# Designing a minibinder against an Oligoflexus RusA family endodeoxyribonuclease

The target is a RusA family crossover junction endodeoxyribonuclease from Oligoflexus.

Target sequence: MKRSPARNADRAQINVERQSVDTTKFTIPIEPEGKKEARRTRGGHVFKHPDTRKRMDEIAESICSQYQGELLRGPLQVLIVAYRSRPKSKPKAVYVDVKPDWDNISKLVCDAATQSGVLWDDDCQIVDGRSIKLYAPPGEPGWIELFVRRHPAATLSKQAAAVSTEALWDTMYVA

Starting binder sequence: MSDMDRLMELVDALMALQQAPGEPDPETAAEMQALREEIERTVEKMRDAGYHGAQVMADFFLN

Folding the sequences together gives this model.
Amino acid sequence: MKRSPARNADRAQINVERQSVDTTKFTIPIEPEGKKEARRTRGGHVFKHPDTRKRMDEIAESICSQYQGELLRGPLQVLIVAYRSRPKSKPKAVYVDVKPDWDNISKLVCDAATQSGVLWDDDCQIVDGRSIKLYAPPGEPGWIELFVRRHPAATLSKQAAAVSTEALWDTMYVA
Amino acid sequence: MSDMDRLMELVDALMALQQAPGEPDPETAAEMQALREEIERTVEKMRDAGYHGAQVMADFFLN
Repeated sequence: MKRSPARNADRAQINVERQSVDTTKFTIPIEPEGKKEARRTRGGHVFKHPDTRKRMDEIAESICSQYQGELLRGPLQVLIVAYRSRPKSKPKAVYVDVKPDWDNISKLVCDAATQSGVLWDDDCQIVDGRSIKLYAPPGEPGWIELFVRRHPAATLSKQAAAVSTEALWDTMYVA
Repeated sequence: MSDMDRLMELVDALMALQQAPGEPDPETAAEMQALREEIERTVEKMRDAGYHGAQVMADFFLN
């Protein structure tokens, strides 16, 4: 058996029957700060806070400038790691257990990726996603890392119909 | 190349080997084990430097 990582060594013969396992990483130099609330007009119309829209645009631009591949189609795995700059009051904490909320950061990043127009069609393609809030190393600014890959088992096959021990193992033992 | 870029390459390589059906032959099993050990060393280095996302990334993709 010989499976190449997709480091430009993607030969047609080698790629028969498998999806690429290459993971694409984006380093997004944007502090994962809290969203400001949506602003309302006197007529009750709601629109995105200007700071939130600017942040989304910056994230989308960062993704667009870093991505050189084809638009990703089909099921995706996505990991978002939000590194918040470390305050002096928390020299040893690992996890960020204060605002912004986990789901607000995830939504902002996924919406920005969709807005970029280059990465995926719609975040409904994300079938397996995780995000986590962490402090950056001391003295470093905050940033966001986004990891994206095609899901390796996108369709049912003879192997998938047998339901491997690894799939049961993954559901029982792996977080 | 950053430590995260190296870690990602190692993780991708191990994932590619893990996708093959059945038990790997001895040469492939040895390669997988060497990749696991290098991944662990890289994660430890990054954790010691305060980059705790390294372990999260490896765990997420390798299960």

All structures and outcomes here come from computational predictions assessed at the binding interface, not from measurements.

## Helix 3 and the far end of helix 1

Step 1 is F60->D. The sequence containing it is predicted to bind the target far more loosely than the baseline, meaning the best design so far, which here is the starting binder. Binder F60, in helix 3, lies across the target's strands, against Q77, V78, L79, D128, G129 and R130. With aspartate there, the binder has no reliable modelled placement. A short, charged side chain probably cannot cover the surface that the ring does, and it may also be repelled by target D128. The mutation is dropped.

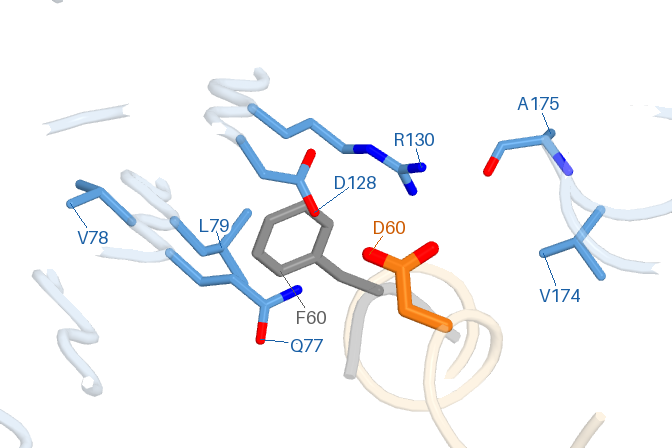
F60->D overlaid on the baseline's pose near target Q77, V78, L79, D128 and R130, with the old side chain in gray, the new one in orange and target residues in blue. In every panel, a dashed line is a polar contact in that particular model; the description keeps to bonds found in a majority of the models.

In step 2, when you put L17->F/Q19->E into helix 1 of the binder, predicted affinity holds about level. Binder L17 has no consistent contact with the target, while F17 reaches target N15. Binder Q19 only grazes target Q19, V21, R149 and P152, while E19 forms a salt bridge with R149. The binder also moves on the target. The new contacts bring no net benefit, perhaps because exposed charges gain little by pairing when water already solvates them well. Neither mutation is kept.

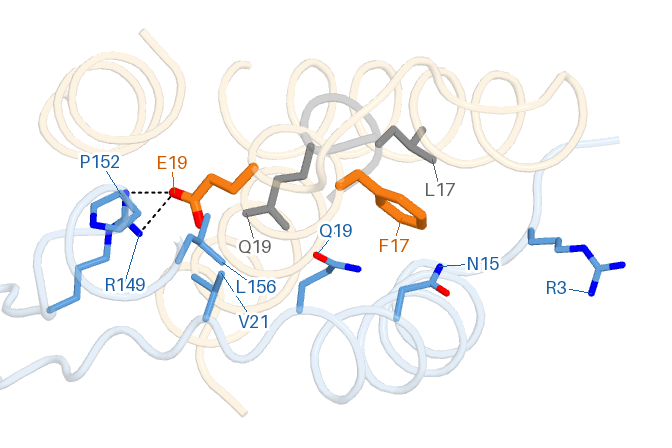
L17->F/Q19->E, with target residues including N15, Q19, V21, R149 and P152.

Step 3 is G53->A, and the computed affinity following it turns out far lower. Binder G53, in helix 3, makes a backbone hydrogen bond to target Y83. The alanine variant yields no dependable pose. Glycine lets a helix approach another surface very closely, so the likely explanation is that even a methyl group is too much to fit here. G53 stays.

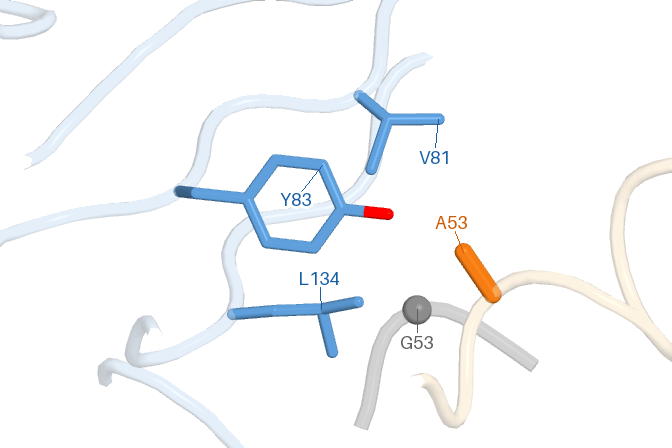
G53->A, with target V81, Y83 and L134.

## The middle of helix 3

The M57->F variant of step 4 is predicted to be a stronger binder than the baseline. Binder M57 rests on target L79 and F147, and phenylalanine keeps the same partners. Elsewhere, binder M4 loses its contact with target K25. The contacts alone do not explain the gain, but a flat, rigid ring may cover this hydrophobic patch more fully than flexible methionine and suit the neighbouring aromatic F147. The variant becomes the baseline.

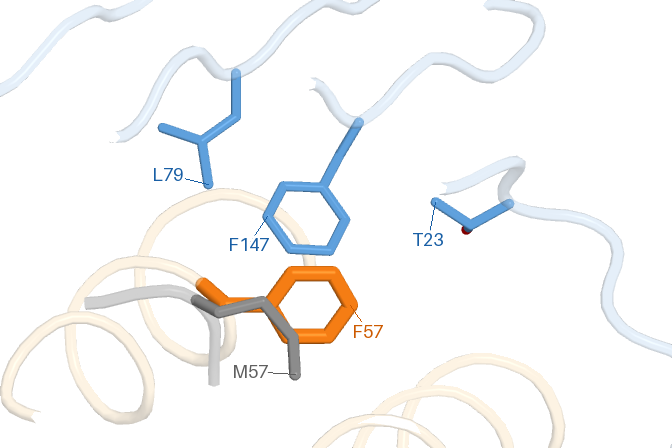
M57->F, with target T23, L79 and F147.

Step 5 changes the same position with F57->I. This sequence is expected to bind far more loosely than the baseline. Isoleucine still touches target L79 and F147 and adds V81, but the binder shifts. Binder D12 loses its contact with target D22 and its hydrogen bond to the backbone of T23, and binder F60 comes away from target D128, although M4 regains target K25.

Methionine, phenylalanine and isoleucine are all hydrophobic, so shape seems to decide among them. Isoleucine branches next to the backbone and has less reach, which may force the helix to sit differently. F57 stays.

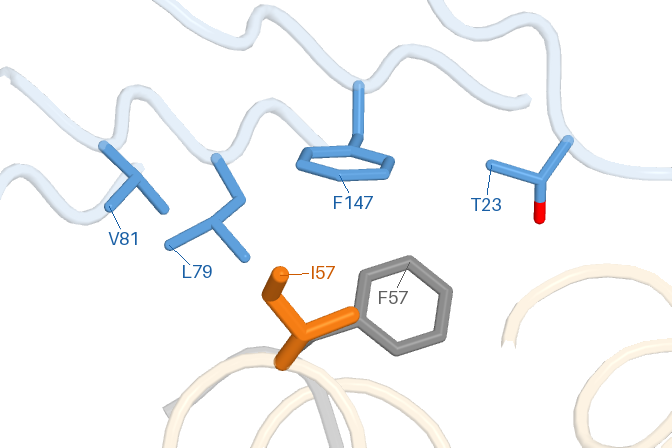
F57->I, with target T23, L79, V81 and F147.

In step 6, putting F61->E into the binder makes predicted affinity fall sharply. Binder F61 sits among target T23, Q77, L79, F147 and R149. Glutamate still touches T23, hydrogen-bonds to it and forms a salt bridge with R149, but it gives up Q77, L79 and F147.

The pose changes as well. Binder Q19 and H52 pick up target S20 and L134 respectively, while binder M8 leaves target F147 and binder D12 loses target D22 and the T23 backbone. The new polar contacts apparently cannot make up for a ring buried against hydrophobic side chains. F61 is retained.

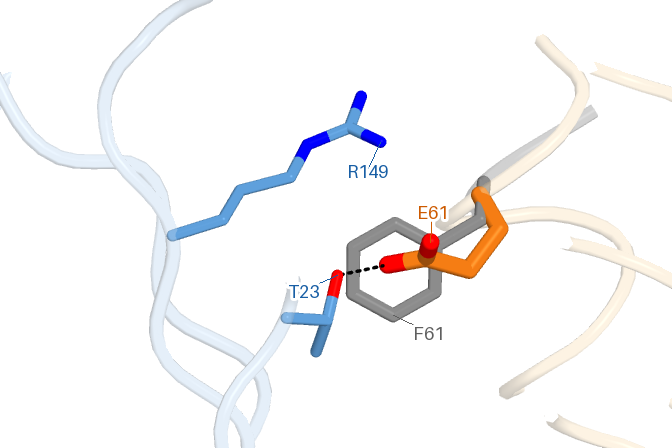
F61->E near target T23 and R149, with the old binder overlaid on the new pose.

Step 7 is A54->V, after which modelled affinity turns out far lower. Binder A54 follows G53 in helix 3 and only brushes target Y83. With valine, the prediction does not settle on a trustworthy complex. So slight a contact does not explain so large an effect. Valine is bulkier than alanine and less favourable in a helix, so it may disturb the binder's own packing where helix 3 comes close to the target. A54 stays.

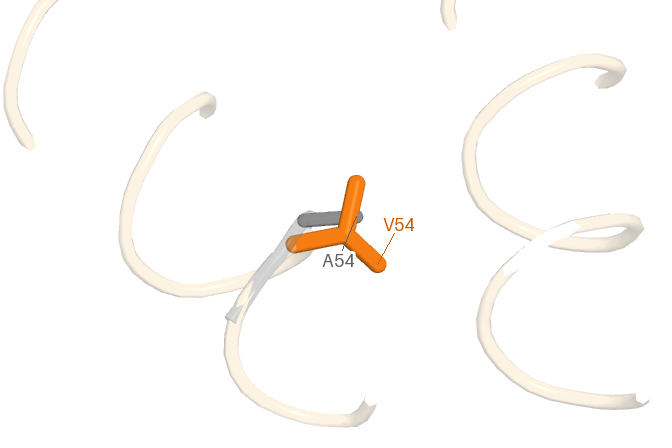
A54->V overlaid on the baseline's pose, with no target residue near enough to be drawn.

## The second half of helix 1

In step 8, the Q19->I variant is a stronger binder than the baseline in the prediction. Binder Q19 makes only glancing contact with target R149, whereas isoleucine packs against target L156. The binder settles into a different position, in which M8 reaches target T24, F57 reaches target T23, and the backbone of F61 hydrogen-bonds to target R149.

A nonpolar side chain plausibly suits this leucine-bearing edge of the site better than a polar one, though the gain may also come from the new contacts elsewhere. I19 joins F57 in the baseline.

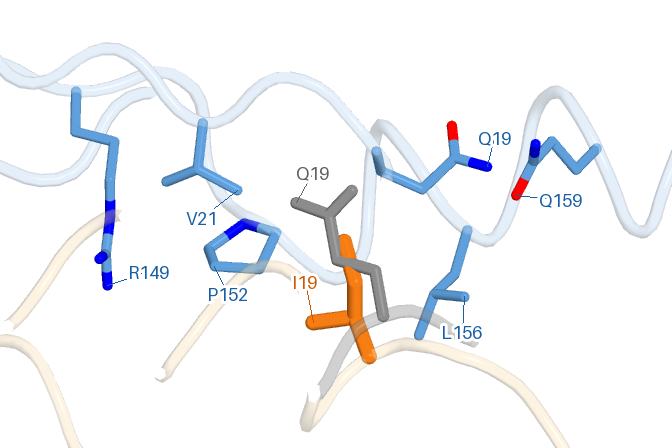
Q19->I, with target residues including V21, R149, P152 and L156.

Step 9 is M15->T/D25->S, and the sequence containing this pair is predicted to bind more tightly. Binder M15 lies against target V21, R149 and P152. Threonine keeps V21 and P152 and makes a hydrogen bond to R149, while binder I19 gains a contact with target P152. Binder position 25 is in a loop and has no lasting target contact as either aspartate or serine.

Threonine offers both a methyl group and a hydroxyl, a reasonable match for a spot where nonpolar residues flank an arginine. The mutations arrive together, however, so neither can be credited alone. Both are carried forward.

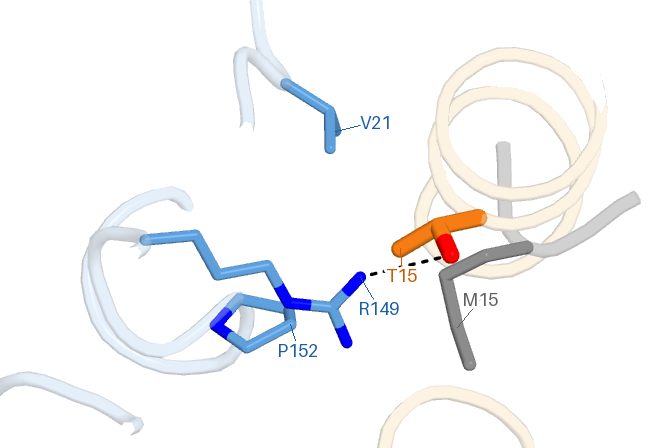
M15->T, with target V21, R149 and P152.

When you put A13->G into the binder in step 10, expected affinity stays about the same. Neither residue makes a stable target contact from this position in helix 1. Glycine usually makes a helix less stable, but any such cost does not show at the modelled interface. The baseline keeps A13.

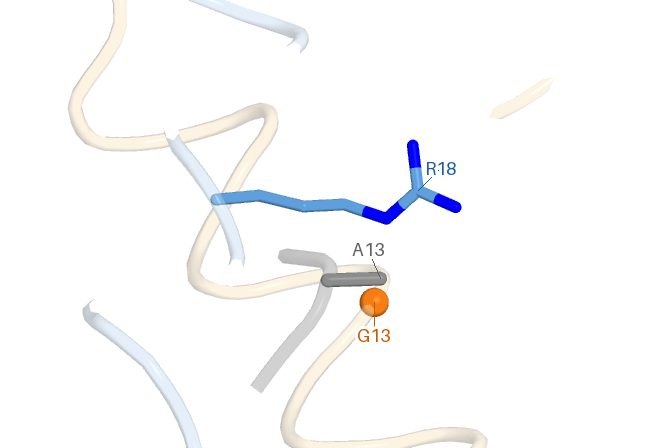
A13->G, with target R18.

## The loop before helix 3, and helix 2

Step 11 is G50->Q, and predicted affinity following it is essentially unchanged. Binder G50, in the loop leading into helix 3, only skims target Y135 and P137. Glutamine reaches further, hydrogen-bonding to the backbone of target P91 and resting on P138. Meanwhile, its neighbour Y51 loses both its hydrogen bond and its packing with target E140. The gains and losses may cancel, or these peripheral contacts may simply be worth little. G50 is retained.

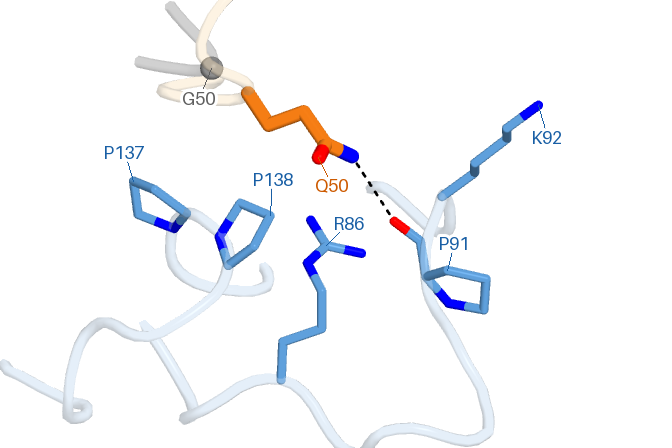
G50->Q, with target R86, P91, K92, P137 and P138.

The E31->D variant of step 12 is much like the baseline in computed binding. Binder E31, in helix 2, forms a salt bridge with target R18. Aspartate has the same charge but is shorter by one methylene, and it makes no persistent target contact. Elsewhere, binder I19 picks up target L156. The salt bridge appears to be dispensable, although the added packing could mask a small loss. E31 stays.

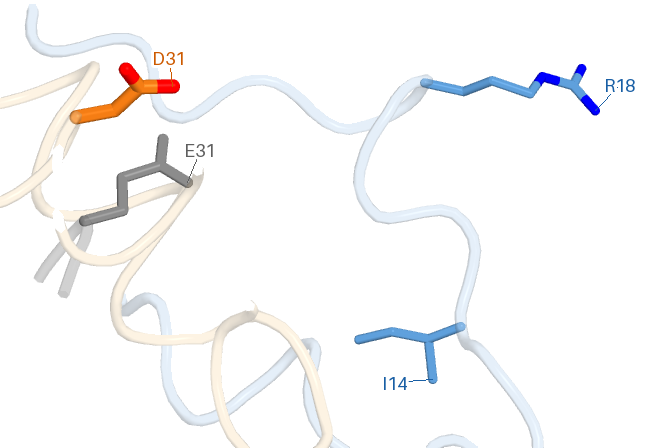
E31->D, with target I14 and R18.

## Across helices 1 to 3

Step 13 is A54->V/F61->L, a sequence predicted to bind far more loosely. In the baseline, binder A54 is barely within reach of target Y83, while F61 packs against target Q77, L79, F147 and R149 and hydrogen-bonds to R149 through its backbone. The variant cannot be placed on the target with confidence. A54->V had the same effect alone in step 7 and could account for the whole result, so this step does not show whether leucine can replace F61. Both mutations are dropped.

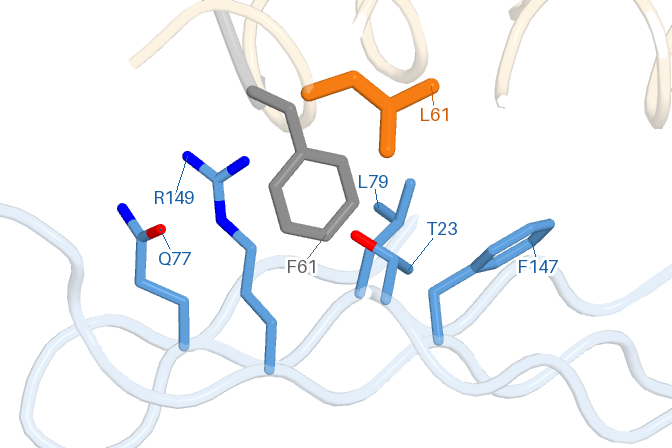
F61->L, with target T23, Q77, L79, F147 and R149.

In step 14, when you put D12->H/Y51->Q into the binder, modelled affinity drops steeply. Binder D12, in helix 1, lies along target V21, D22 and T23 and hydrogen-bonds to T23, including its backbone. Histidine removes the like-charge pairing with D22, but keeps only a packing contact with that residue. Binder Y51 rests on target P137, E140 and W143 and hydrogen-bonds to E140, whereas glutamine merely grazes Y83 and P137.

Binder M8 also loses target T24, and binder T15 loses target V21 and its hydrogen bond to R149, while I19 gains target R18 and S20. The loss of D12's hydrogen bonds, of the tyrosine ring's packing, or of both could be responsible. Neither mutation is kept.

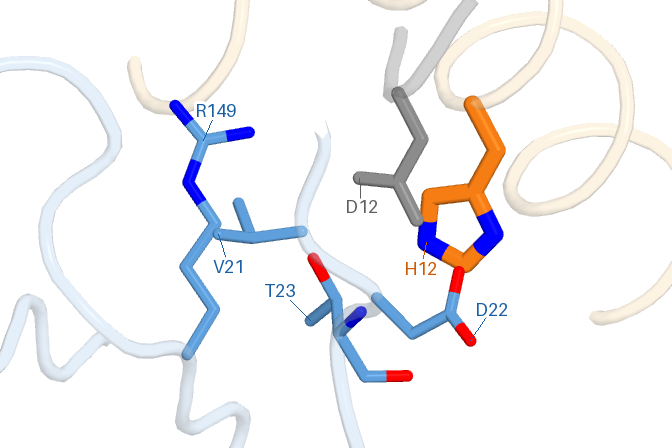
D12->H, with target V21, D22, T23 and R149.

Step 15 is I19->V, and the expected affinity turns out about the same. Binder I19 touches target P152, while the smaller valine touches target A154 instead. Both are branched and nonpolar, and this edge of the site seems to accept either without demanding an exact fit. The baseline keeps I19.

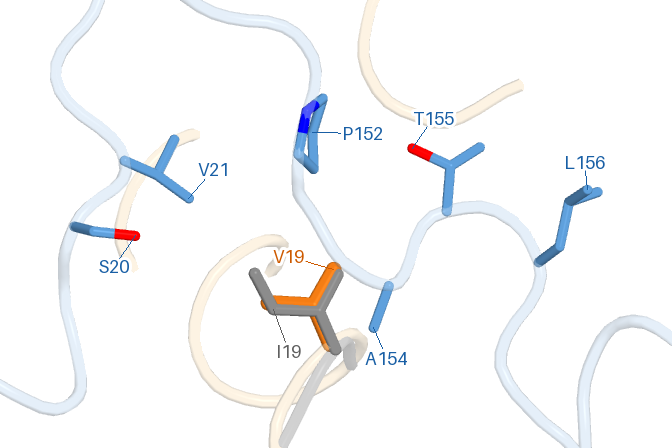
I19->V, with target residues including V21, P152, A154 and L156.

In step 16, the E31->K/G53->L variant is predicted to be a far weaker binder than the baseline. Lysine at binder position 31 gives up the salt bridge with target R18 and makes no regular contact in its place. Leucine at position 53 packs against target V81 and F147, replacing glycine's backbone hydrogen bond to Y83. The binder is displaced, and its Y51 loses target E140 and W143.

Steps 3 and 12 make the leucine the likelier cause, since alanine at 53 is already very costly and losing the salt bridge is tolerated. An added cost from reversing the charge at 31 cannot be excluded. The baseline stands.

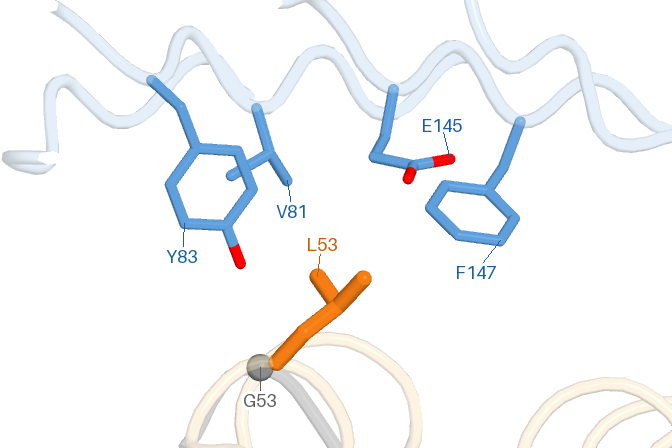
G53->L near target V81, Y83, E145 and F147, with the old binder overlaid on the new pose.

## The whole interface

The best design overall is the one from step 9, carrying M15->T/Q19->I/D25->S/M57->F. It is predicted to bind far more strongly than the starting binder, and its interface is modelled with confidence.

Final binder sequence: MSDMDRLMELVDALTALQIAPGEPSPETAAEMQALREEIERTVEKMRDAGYHGAQVFADFFLN

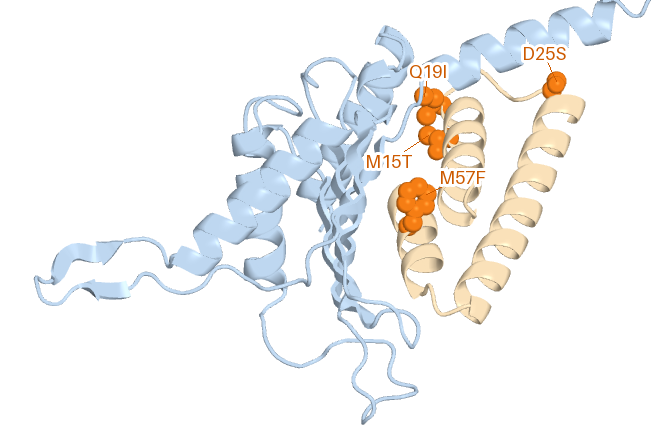
The whole final complex, with the target in pale blue, the binder in pale orange and the side chains that differ from the start as orange spheres.

## What this target wants from a binder

The predictions favor aromatic side chains on helix 3, laid over the target's strands around L79 and F147. Binder F57, F60 and F61 form this core. Phenylalanine does better at 57 than methionine and much better than isoleucine, and an acidic residue at 60 or 61 is heavily penalized, even when it gains a salt bridge. Near target Y83, the models favor keeping G53 and A54 small, as even a modest increase in size at either leaves no reliable pose.

Along helix 1, the predictions favor a branched nonpolar residue at 19, either isoleucine or valine, facing the target's P152 to L156 region. T15 beside target V21 and R149 is supported only together with S25. Binder D12, which hydrogen-bonds to target T23, and Y51, which covers target P137 and W143, are best kept, though their separate contributions are unresolved.

Positions 13, 31 and 50 tolerate the single mutations tried, and making or breaking salt bridges at the rim shows little net effect. The changes to avoid are those that trade aromatic packing for charge or crowd the start of helix 3.